# Tuning a minibinder against a Rho-GAP domain

Our target is the Rho-GAP domain of human Rho GTPase-activating protein 10: AQLDKMGFTIIRKCISAVETRGINDQGLYRVVGVSSKVQRLLSMLMDVKTCNEVDLENSADWEVKTITSALKQYLRSLPEPLMTYELHGDFIVPAKSGSPESRVNAIHFLVHKLPEKNKEMLDILVKHLTNVSNHSKQNLMTVANLGVVFGPTLMRPQEETVAALMDLKFQNIVVEILIENHEKIF

Our starting binder has 70 residues: QKNRKLSDAEIAAIMREMKEAGLPFDEEEMRRKLRGGFSFLVRFLRHGLATLDSKKANSLLESVIRILNQ

This is the structural model for those sequences.
Amino acid sequence: AQLDKMGFTIIRKCISAVETRGINDQGLYRVVGVSSKVQRLLSMLMDVKTCNEVDLENSADWEVKTITSALKQYLRSLPEPLMTYELHGDFIVPAKSGSPESRVNAIHFLVHKLPEKNKEMLDILVKHLTNVSNHSKQNLMTVANLGVVFGPTLMRPQEETVAALMDLKFQNIVVEILIENHEKIF
Amino acid sequence: QKNRKLSDAEIAAIMREMKEAGLPFDEEEMRRKLRGGFSFLVRFLRHGLATLDSKKANSLLESVIRILNQ
């Protein structure tokens, strides 16, 4: 997977389908699709010969949990995490801070240090996750639940060390901050 | 931050916590993989926690960190 025109098309198609068909599905993004079906969907979306034949709005062909799992798998398959290896440690530091305003300001600054394509895709995704959380009465996906799902999806250290384990909860908190403050940060 | 080896006691305690949190795994395979290196634990938790409710996920993570800091 690459952070390119095709990748943006995949993300936008998946988001559109999730918002029209699945926004109220219980456990949205937490419930995992069947692995073989997820891989088939991704293959078709990433192949220029087949990508235009994929109709994600067709419920007979594609379950919502398959679409959400494909979106997550696309993000995990990027050569480096969307929030980059370079800034990983920098994002973690403010998540450990106690001041709510200072955390948001620091995260705002760091988001604008991301390469432009990374920031653009993150903006699209986080706006969607805010919408998902606004339906949490039906889908049960609070900001905290989305943080758990997307923290490890969006952030990955280069080395899997003890520090990386200790950082997992702070990765989730970074995502919570992004969702709760989307308009201020982007 | 060094790649840490896990003792048999740590592996048993961690597996108990993961099982109690509801993460599915084969016990013999998991024990073998955890003996092979700490990095597998981090990778497994990175994706496994995403399938749990946030309260269970946070509780499991706190327990694992506590075990490792003993």
């Amino acid at each position: 997977a690459q952070l390119d025109k095709m990748g943006f098309t995949i993300i936008r198609k998946c988001i559109s389908a999730v918002e029209t068909r699945g926004i109220n599905d219980q456990g949205l993004y937490r419930v995992v699709g069947v692995s073989s079906k997820v891989q088939r969907l991704l293959s078709m979306l990433m192949d220029v010969k087949t990508c235009n034949e994929v109709d994600l709005e067709n419920s007979a062909d594609w379950e919502v949990k398959t679409i959400t799992s494909a979106l997550k798998q696309y993000l995990r398959s990027l050569p480096e995490p969307l929030m980059t290896y370079e800034l990983h440690g920098d994002f973690i530091v403010p998540a450990k801070s106690g001041s709510p305003e200072s955390r948001v300001n620091a995260i705002h600054f760091l988001v604008h240090k991301l390469p432009e394509k990374n920031k653009e895709m993150l903006d699209i995704l986080v706006k969607h996750l805010t919408n998902v959380s606004n339906h949490s009465k039906q889908n049960l996906m609070t900001v905290a639940n989305l943080g758990v799902v997307f923290g490890p999806t969006l952030m990955r250290p280069q080395e899997e060390t003890v520090a990386a384990l200790m950082d997992l909860k702070f990765q989730n908190i970074v995502v919570e901050i992004l969702i709760e403050n989307h308009e201020k940060i982007f | 931050q060094k790649n840490r080896k896990l003792s048999d006691a740590e592996i048993a305690a961690i597996m108990r916590e993961m099982k109690e949190a509801g993460l599915p795994f084969d016990e013999e395979e998991m024990r073998r993989k955890l003996r092979g290196g700490f990095s597998f634990l981090v990778r497994f938790l990175r994706h496994g926690l995403a399938t749990l409710d946030s309260k269970k996920a946070n509780s499991l993570l706190e327990s694992v960190i506590r075990i490792l800091n003993q």

The binder meets the site mainly through its third and fourth helices. Helix 3 lies against a target loop carrying P152, P157 and the acidic E160, and also reaches the target's R76. Helix 4 covers helical parts of the target, including A144, N145, V148 and a largely hydrophobic stretch from L165 to K169.

All structures and binding effects here are computed, not measured, and may be mistaken. Each mutant is built on the running best, which begins as this starting binder.

## The contact helices and their connecting loop

We begin with R46→K + A50→F + L61→R. In helix 3, R46 forms a salt bridge with the target's E160, and A50 grazes its V148 and V149. In helix 4, L61 rests on target L165, L168 and K169.

After these mutations, the binder is predicted to show a large loss in affinity. No reliable bound arrangement emerges, so we have no new contacts to read and cannot single out a cause.

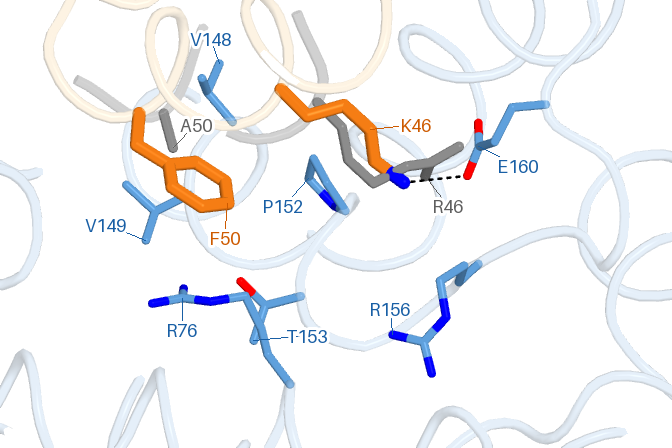
R46→K and A50→F near target V148, V149 and E160, with old side chains gray, new ones orange and target residues blue. Only one of the repeated predictions is pictured each time, with dashes for its possible hydrogen bonds; the text goes by what most predictions agree on, which may be fewer bonds.

Next comes F38→S + L49→W + S54→T. In helix 3, F38 covers target T161, V162 and L165, while L49 skims V148 and L168. S54, in helix 4, hydrogen-bonds to target N145.

Predicted affinity goes down. W49 settles against the target and T54 still bonds to N145, but S38 gives up most of the ring's contacts, and the binder's R46 loses its bridge to E160. Those losses may outweigh the gains.

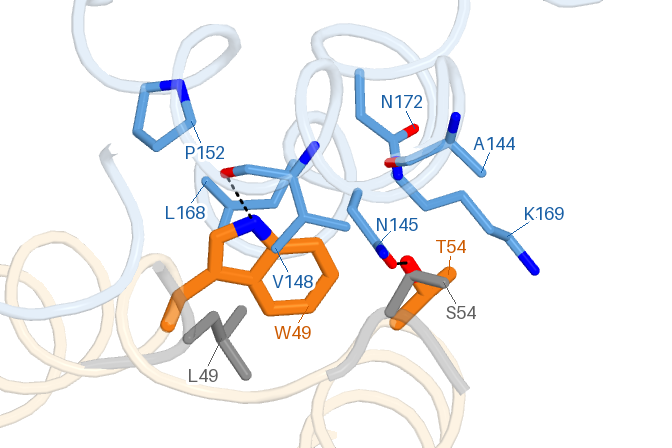
S54→T and L49→W with target N145, V148, P152 and L168.

Now take N58→T, in helix 4, where the asparagine only brushes target N172. The computed verdict is neutral. Threonine finds no lasting partner, suggesting that this position contributes little.

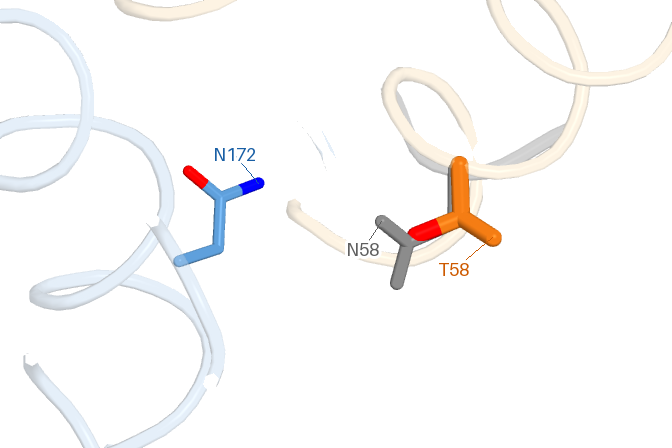
N58→T beside target N172.

D53→L + V64→F + N69→L changes the connecting loop and helix 4. D53 forms a salt bridge with target R30, while V64 and N69 just reach target L165 and M166, respectively.

The modelled interaction loses a great deal of strength. L53 lies against R30 with no charge to offer, F64 has no stable contact, and L69 meets M166. The lost bridge may matter, but we cannot separate the three mutations.

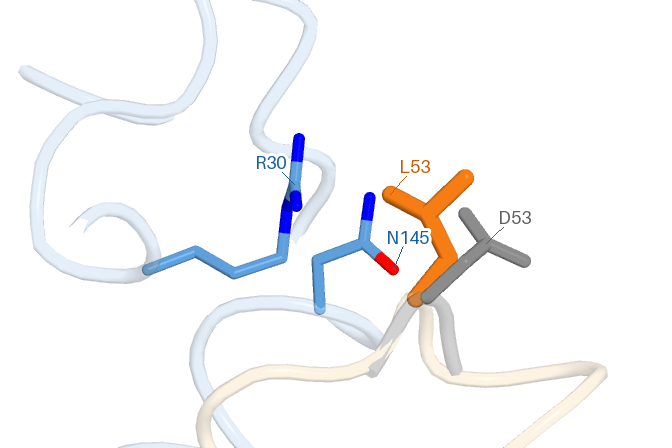
D53→L with target R30 and N145.

## Along the binding face

A50→G removes a methyl group from helix 3, where alanine lightly touches target R30, V148 and V149. Binding is computed to be tighter, and this mutant becomes the running best. Glycine keeps the same faint contacts, so they do not explain the gain. Perhaps the helix sits more comfortably with no side chain here.

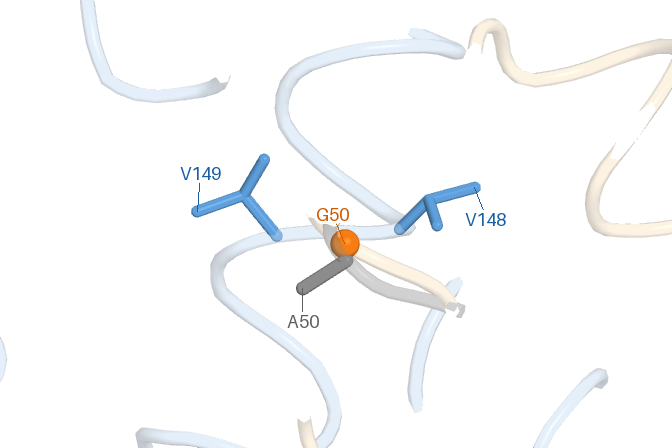
A50→G opposite target V148 and V149.

V42→K replaces a helix 3 valine that leans on target E160. We get predicted parity in affinity with the running best. Lysine forms a salt bridge with E160 and a hydrogen bond to the backbone of target A164. The cost of stripping water from these groups may cancel the benefit, and valine stays.

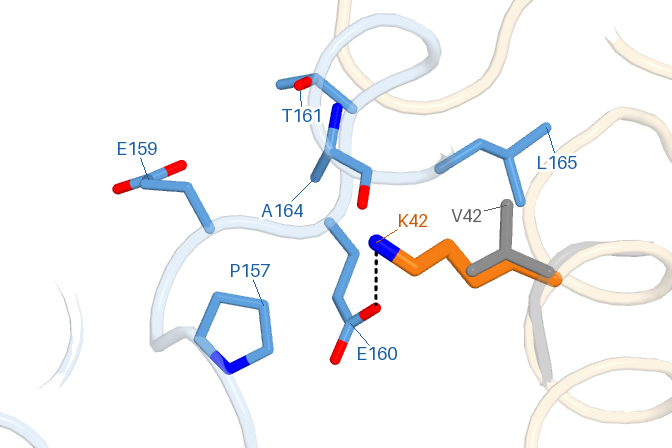
V42→K among target E160, A164 and L165.

Over in helix 4, L61→N alters the leucine lying against target L165, L168 and K169. Modelled affinity holds steady. Asparagine trades those contacts for a hydrogen bond to the L165 backbone, which may compensate for the lost hydrophobic surface.

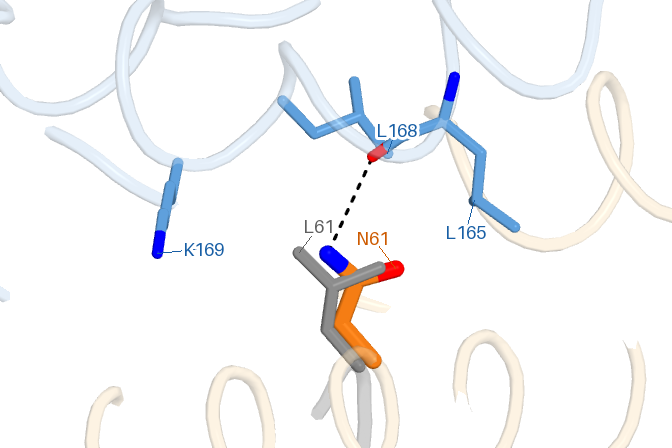
L61→N with target L165, L168 and K169.

At the end of helix 3 we try T51→W, where threonine makes glancing contact with target R30 and V32. The predicted verdict is a large loss. Tryptophan does rest on V32, but the binder's H47 loses a hydrogen bond to target R76. The bulky ring plausibly nudges the helix out of position.

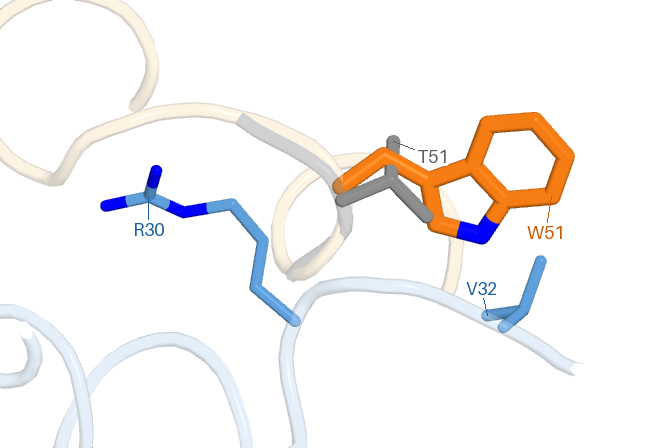
T51→W beside target R30 and V32.

Consider V42→N + R46→E + S54→N. V42 touches target E160, R46 pairs with that same glutamate and lies along P152 and P157, and S54 bonds to target N145.

The modelled interaction is far weaker than that of the running best. N42 hardly reaches the target, E46 keeps only P152, and N54 retains the backbone bond to N145 but not the side-chain one. Placing an acid near E160 probably causes repulsion, even with the binder's R43 taking over the salt bridge, though this mutant cannot isolate that effect.

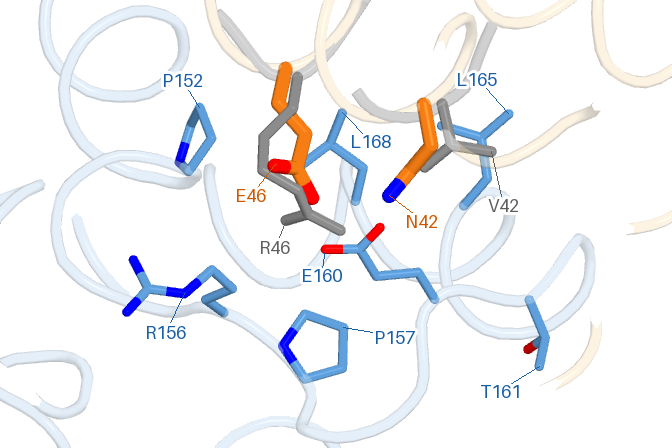
R46→E and V42→N near target P152, P157 and E160.

## Near the target's R30 and R76

D53→W returns us to the connecting loop, where the aspartate now only skirts target R30 and N145. The calculation gives essentially unaltered binding. Tryptophan spreads over target R30, L140 and N145, so there seems to be room for bulk here, but little reward.

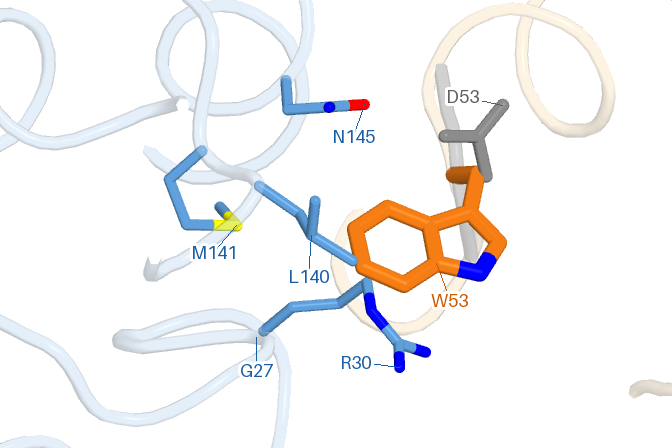
D53→W with target R30, L140 and N145.

H47→F changes a helix 3 histidine that sits against target R76 and P152 and hydrogen-bonds to the arginine. Afterward, the binder is expected to match the running best in affinity. Phenylalanine keeps both neighbors without the bond, which suggests that a ring is enough here.

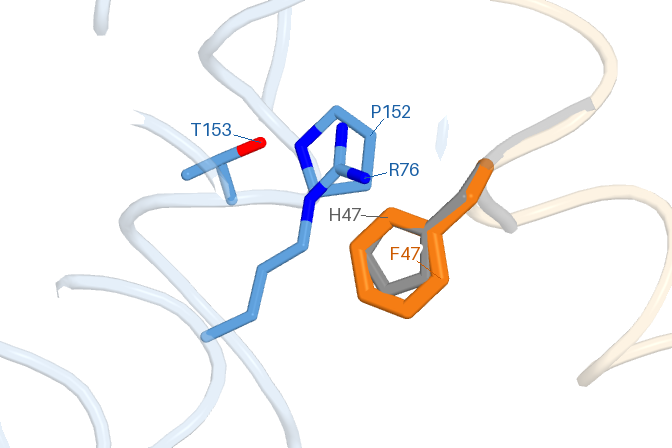
H47→F near target R76, P152 and T153.

With G50→M, a long side chain replaces the glycine that grazes target R30, V148 and V149. Predicted affinity drops. Methionine presses against target V149 and P152, while the binder's R46 loses its bridge to E160 and its H47 loses the bond to R76. Filling this space apparently disturbs more valuable interactions nearby, which fits the preference for glycine over alanine.

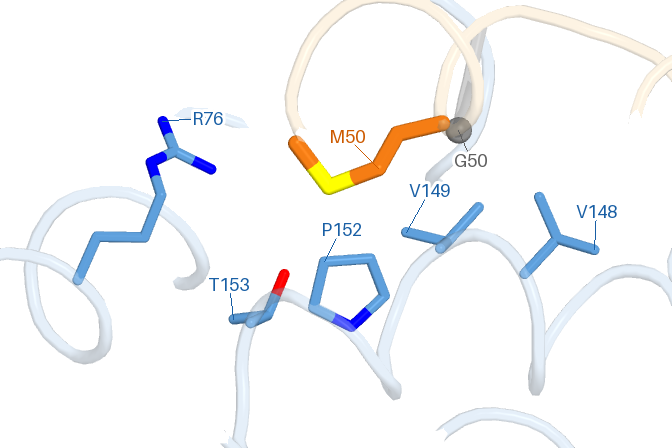
G50→M among target R76, V149 and P152.

H47→Y revisits the histidine that contacts target R76 and P152. The computed verdict is a slight gain, and Y47 joins G50 in the running best. Tyrosine touches the same residues as phenylalanine, again without a hydrogen bond. Its hydroxyl may suit the polar surroundings of the arginine, but the contacts do not account for this small difference.

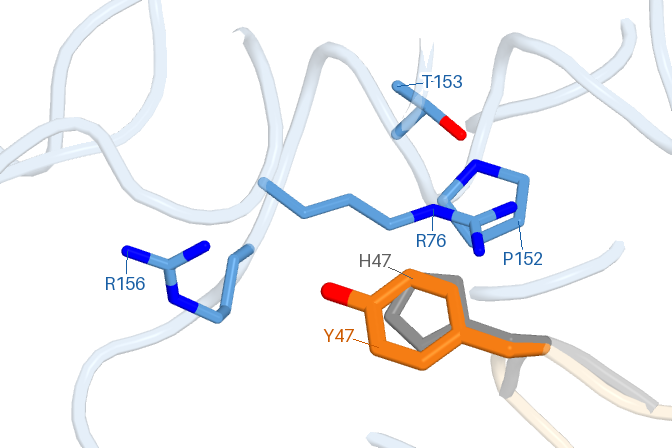
H47→Y with target R76, P152 and R156.

## Helix 4 and the rim of the interface

E62→D shortens a helix 4 acid that has no persistent target contact. The modelled interaction keeps the strength of the running best. Aspartate forms a salt bridge with target K169, but such pairs often add little when exposed to water, which may be the case here. We keep glutamate.

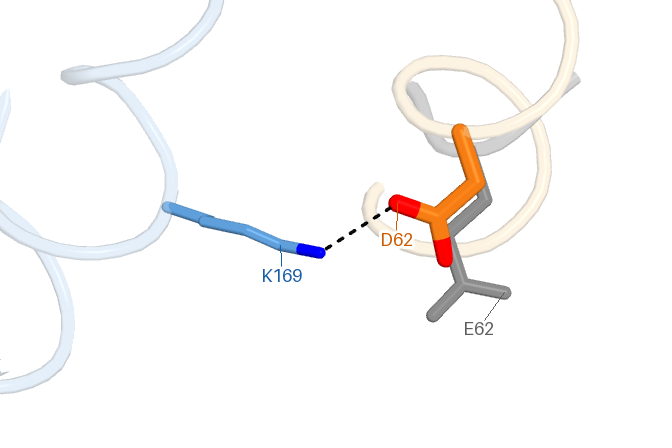
E62→D beside target K169.

S54→Q lengthens the serine that sits on target A144 and N145, bonding to the latter through both backbone and side chain. Computed binding is about the same. Glutamine retains both neighbors and the backbone bond, so the serine's hydroxyl appears dispensable.

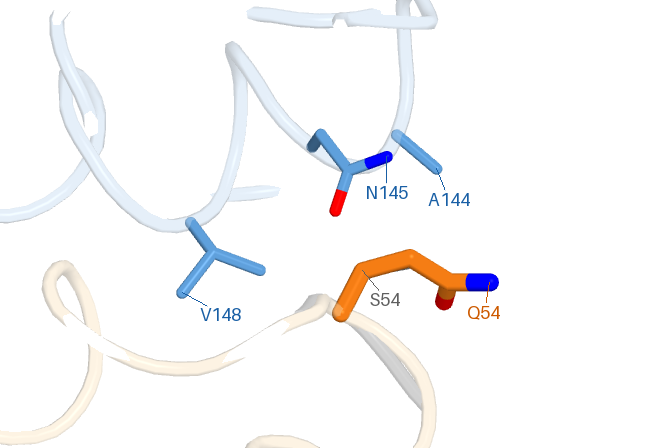
S54→Q with target A144, N145 and V148.

Now we combine M30→H + F38→V + E62→D. The binder's M30, in helix 2, has no regular target partner, nor does E62. F38 lies across target T161, V162 and L165.

The binder shows a predicted gain in affinity, and all three mutations enter the running best. H30 stays off the target, V38 keeps only T161, and D62 pairs with K169. Meanwhile, the binder's S39 and R43 gain polar interactions with target E160, and its L45 reaches L165. A smaller residue at 38 might let helix 3 settle closer. Still, E62→D alone is neutral and neither other mutation is tested singly, so the credit belongs to the set.

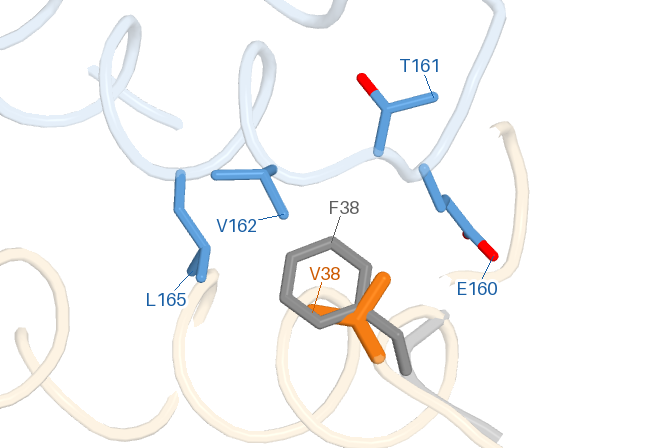
F38→V near target E160, T161, V162 and L165.

L52→I reshapes a connecting-loop residue in marginal contact with target R30 and N145. Expected affinity stays level, and isoleucine remains just as peripheral. The binder's D53 regains its bridge to R30 while its S54 loses a bond to N145, possibly an even trade.

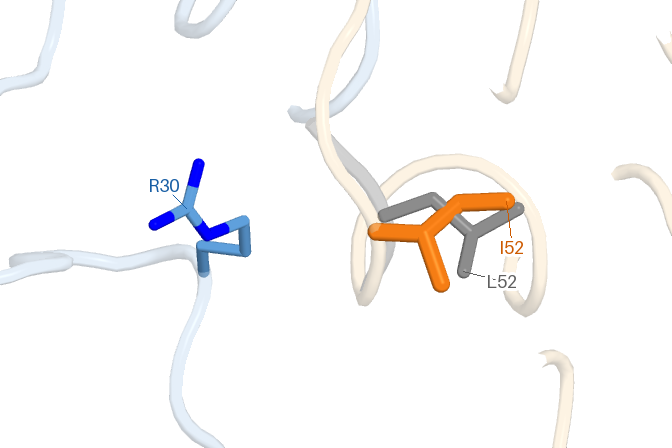
L52→I beside target R30.

In helix 3, S39→K replaces the serine now hydrogen-bonded to the backbone of target E160. The predicted verdict is neutral. Lysine lies against E160 without forming a salt bridge, and that contact perhaps makes up for the missing bond.

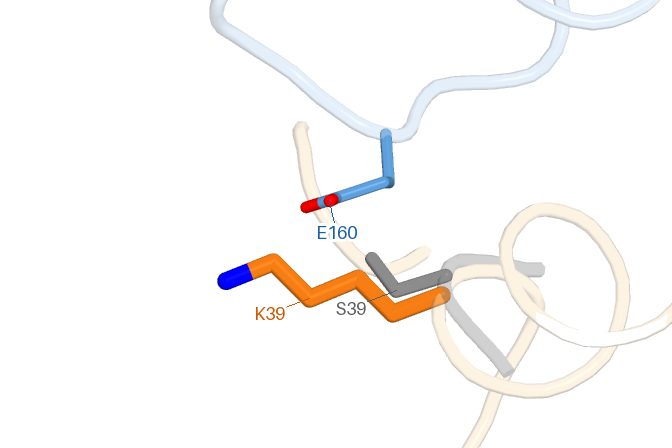
S39→K beside target E160.

K2→S sits in the binder's N-terminal loop, where lysine brushes target E159, E160 and T161. The modelled interaction is about as strong as before. Serine keeps only a faint contact with T161, suggesting that little depends on this side chain.

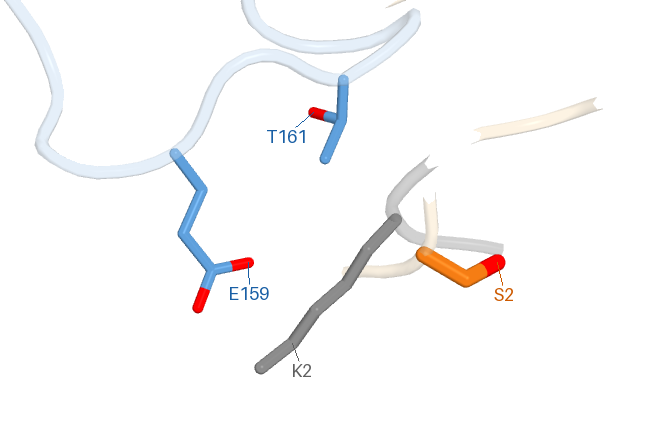
K2→S with target E159 and T161.

## The whole interface

The best design overall carries M30→H + F38→V + H47→Y + A50→G + E62→D. It has a confidently modelled interface and is predicted to bind far better than the start.

Here is its sequence: QKNRKLSDAEIAAIMREMKEAGLPFDEEEHRRKLRGGVSFLVRFLRYGLGTLDSKKANSLLDSVIRILNQ

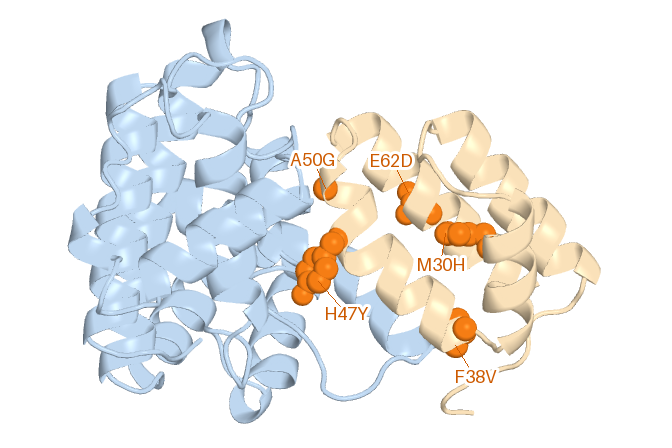
The final complex, with the target pale blue, the binder pale orange and side chains that differ from the start as orange spheres.

So what does this target want? On helix 3, the predictions favor positive charge facing target E160, supplied by R43 and R46. They favor an aromatic ring at 47 against target R76 and P152, with tyrosine slightly ahead, and glycine at 50. Binder L41, V42 and L45 provide hydrophobic cover for target L165.

On helix 4, the favored design has a backbone hydrogen bond from position 54 to target N145, for which serine or glutamine serves. Nonpolar A57, I65 and L68 meet target V148, M166 and V162, respectively, while position 61 accepts leucine or asparagine. H30, V38 and D62 are supported only as a group.

The predictions argue against bulk at binder positions 50 and 51, and suggest caution in replacing R46, although it changes only alongside other residues. Above all, they favor keeping helix 3 well seated, with its salt bridge from R46 to target E160 intact, over adding contacts that disturb it.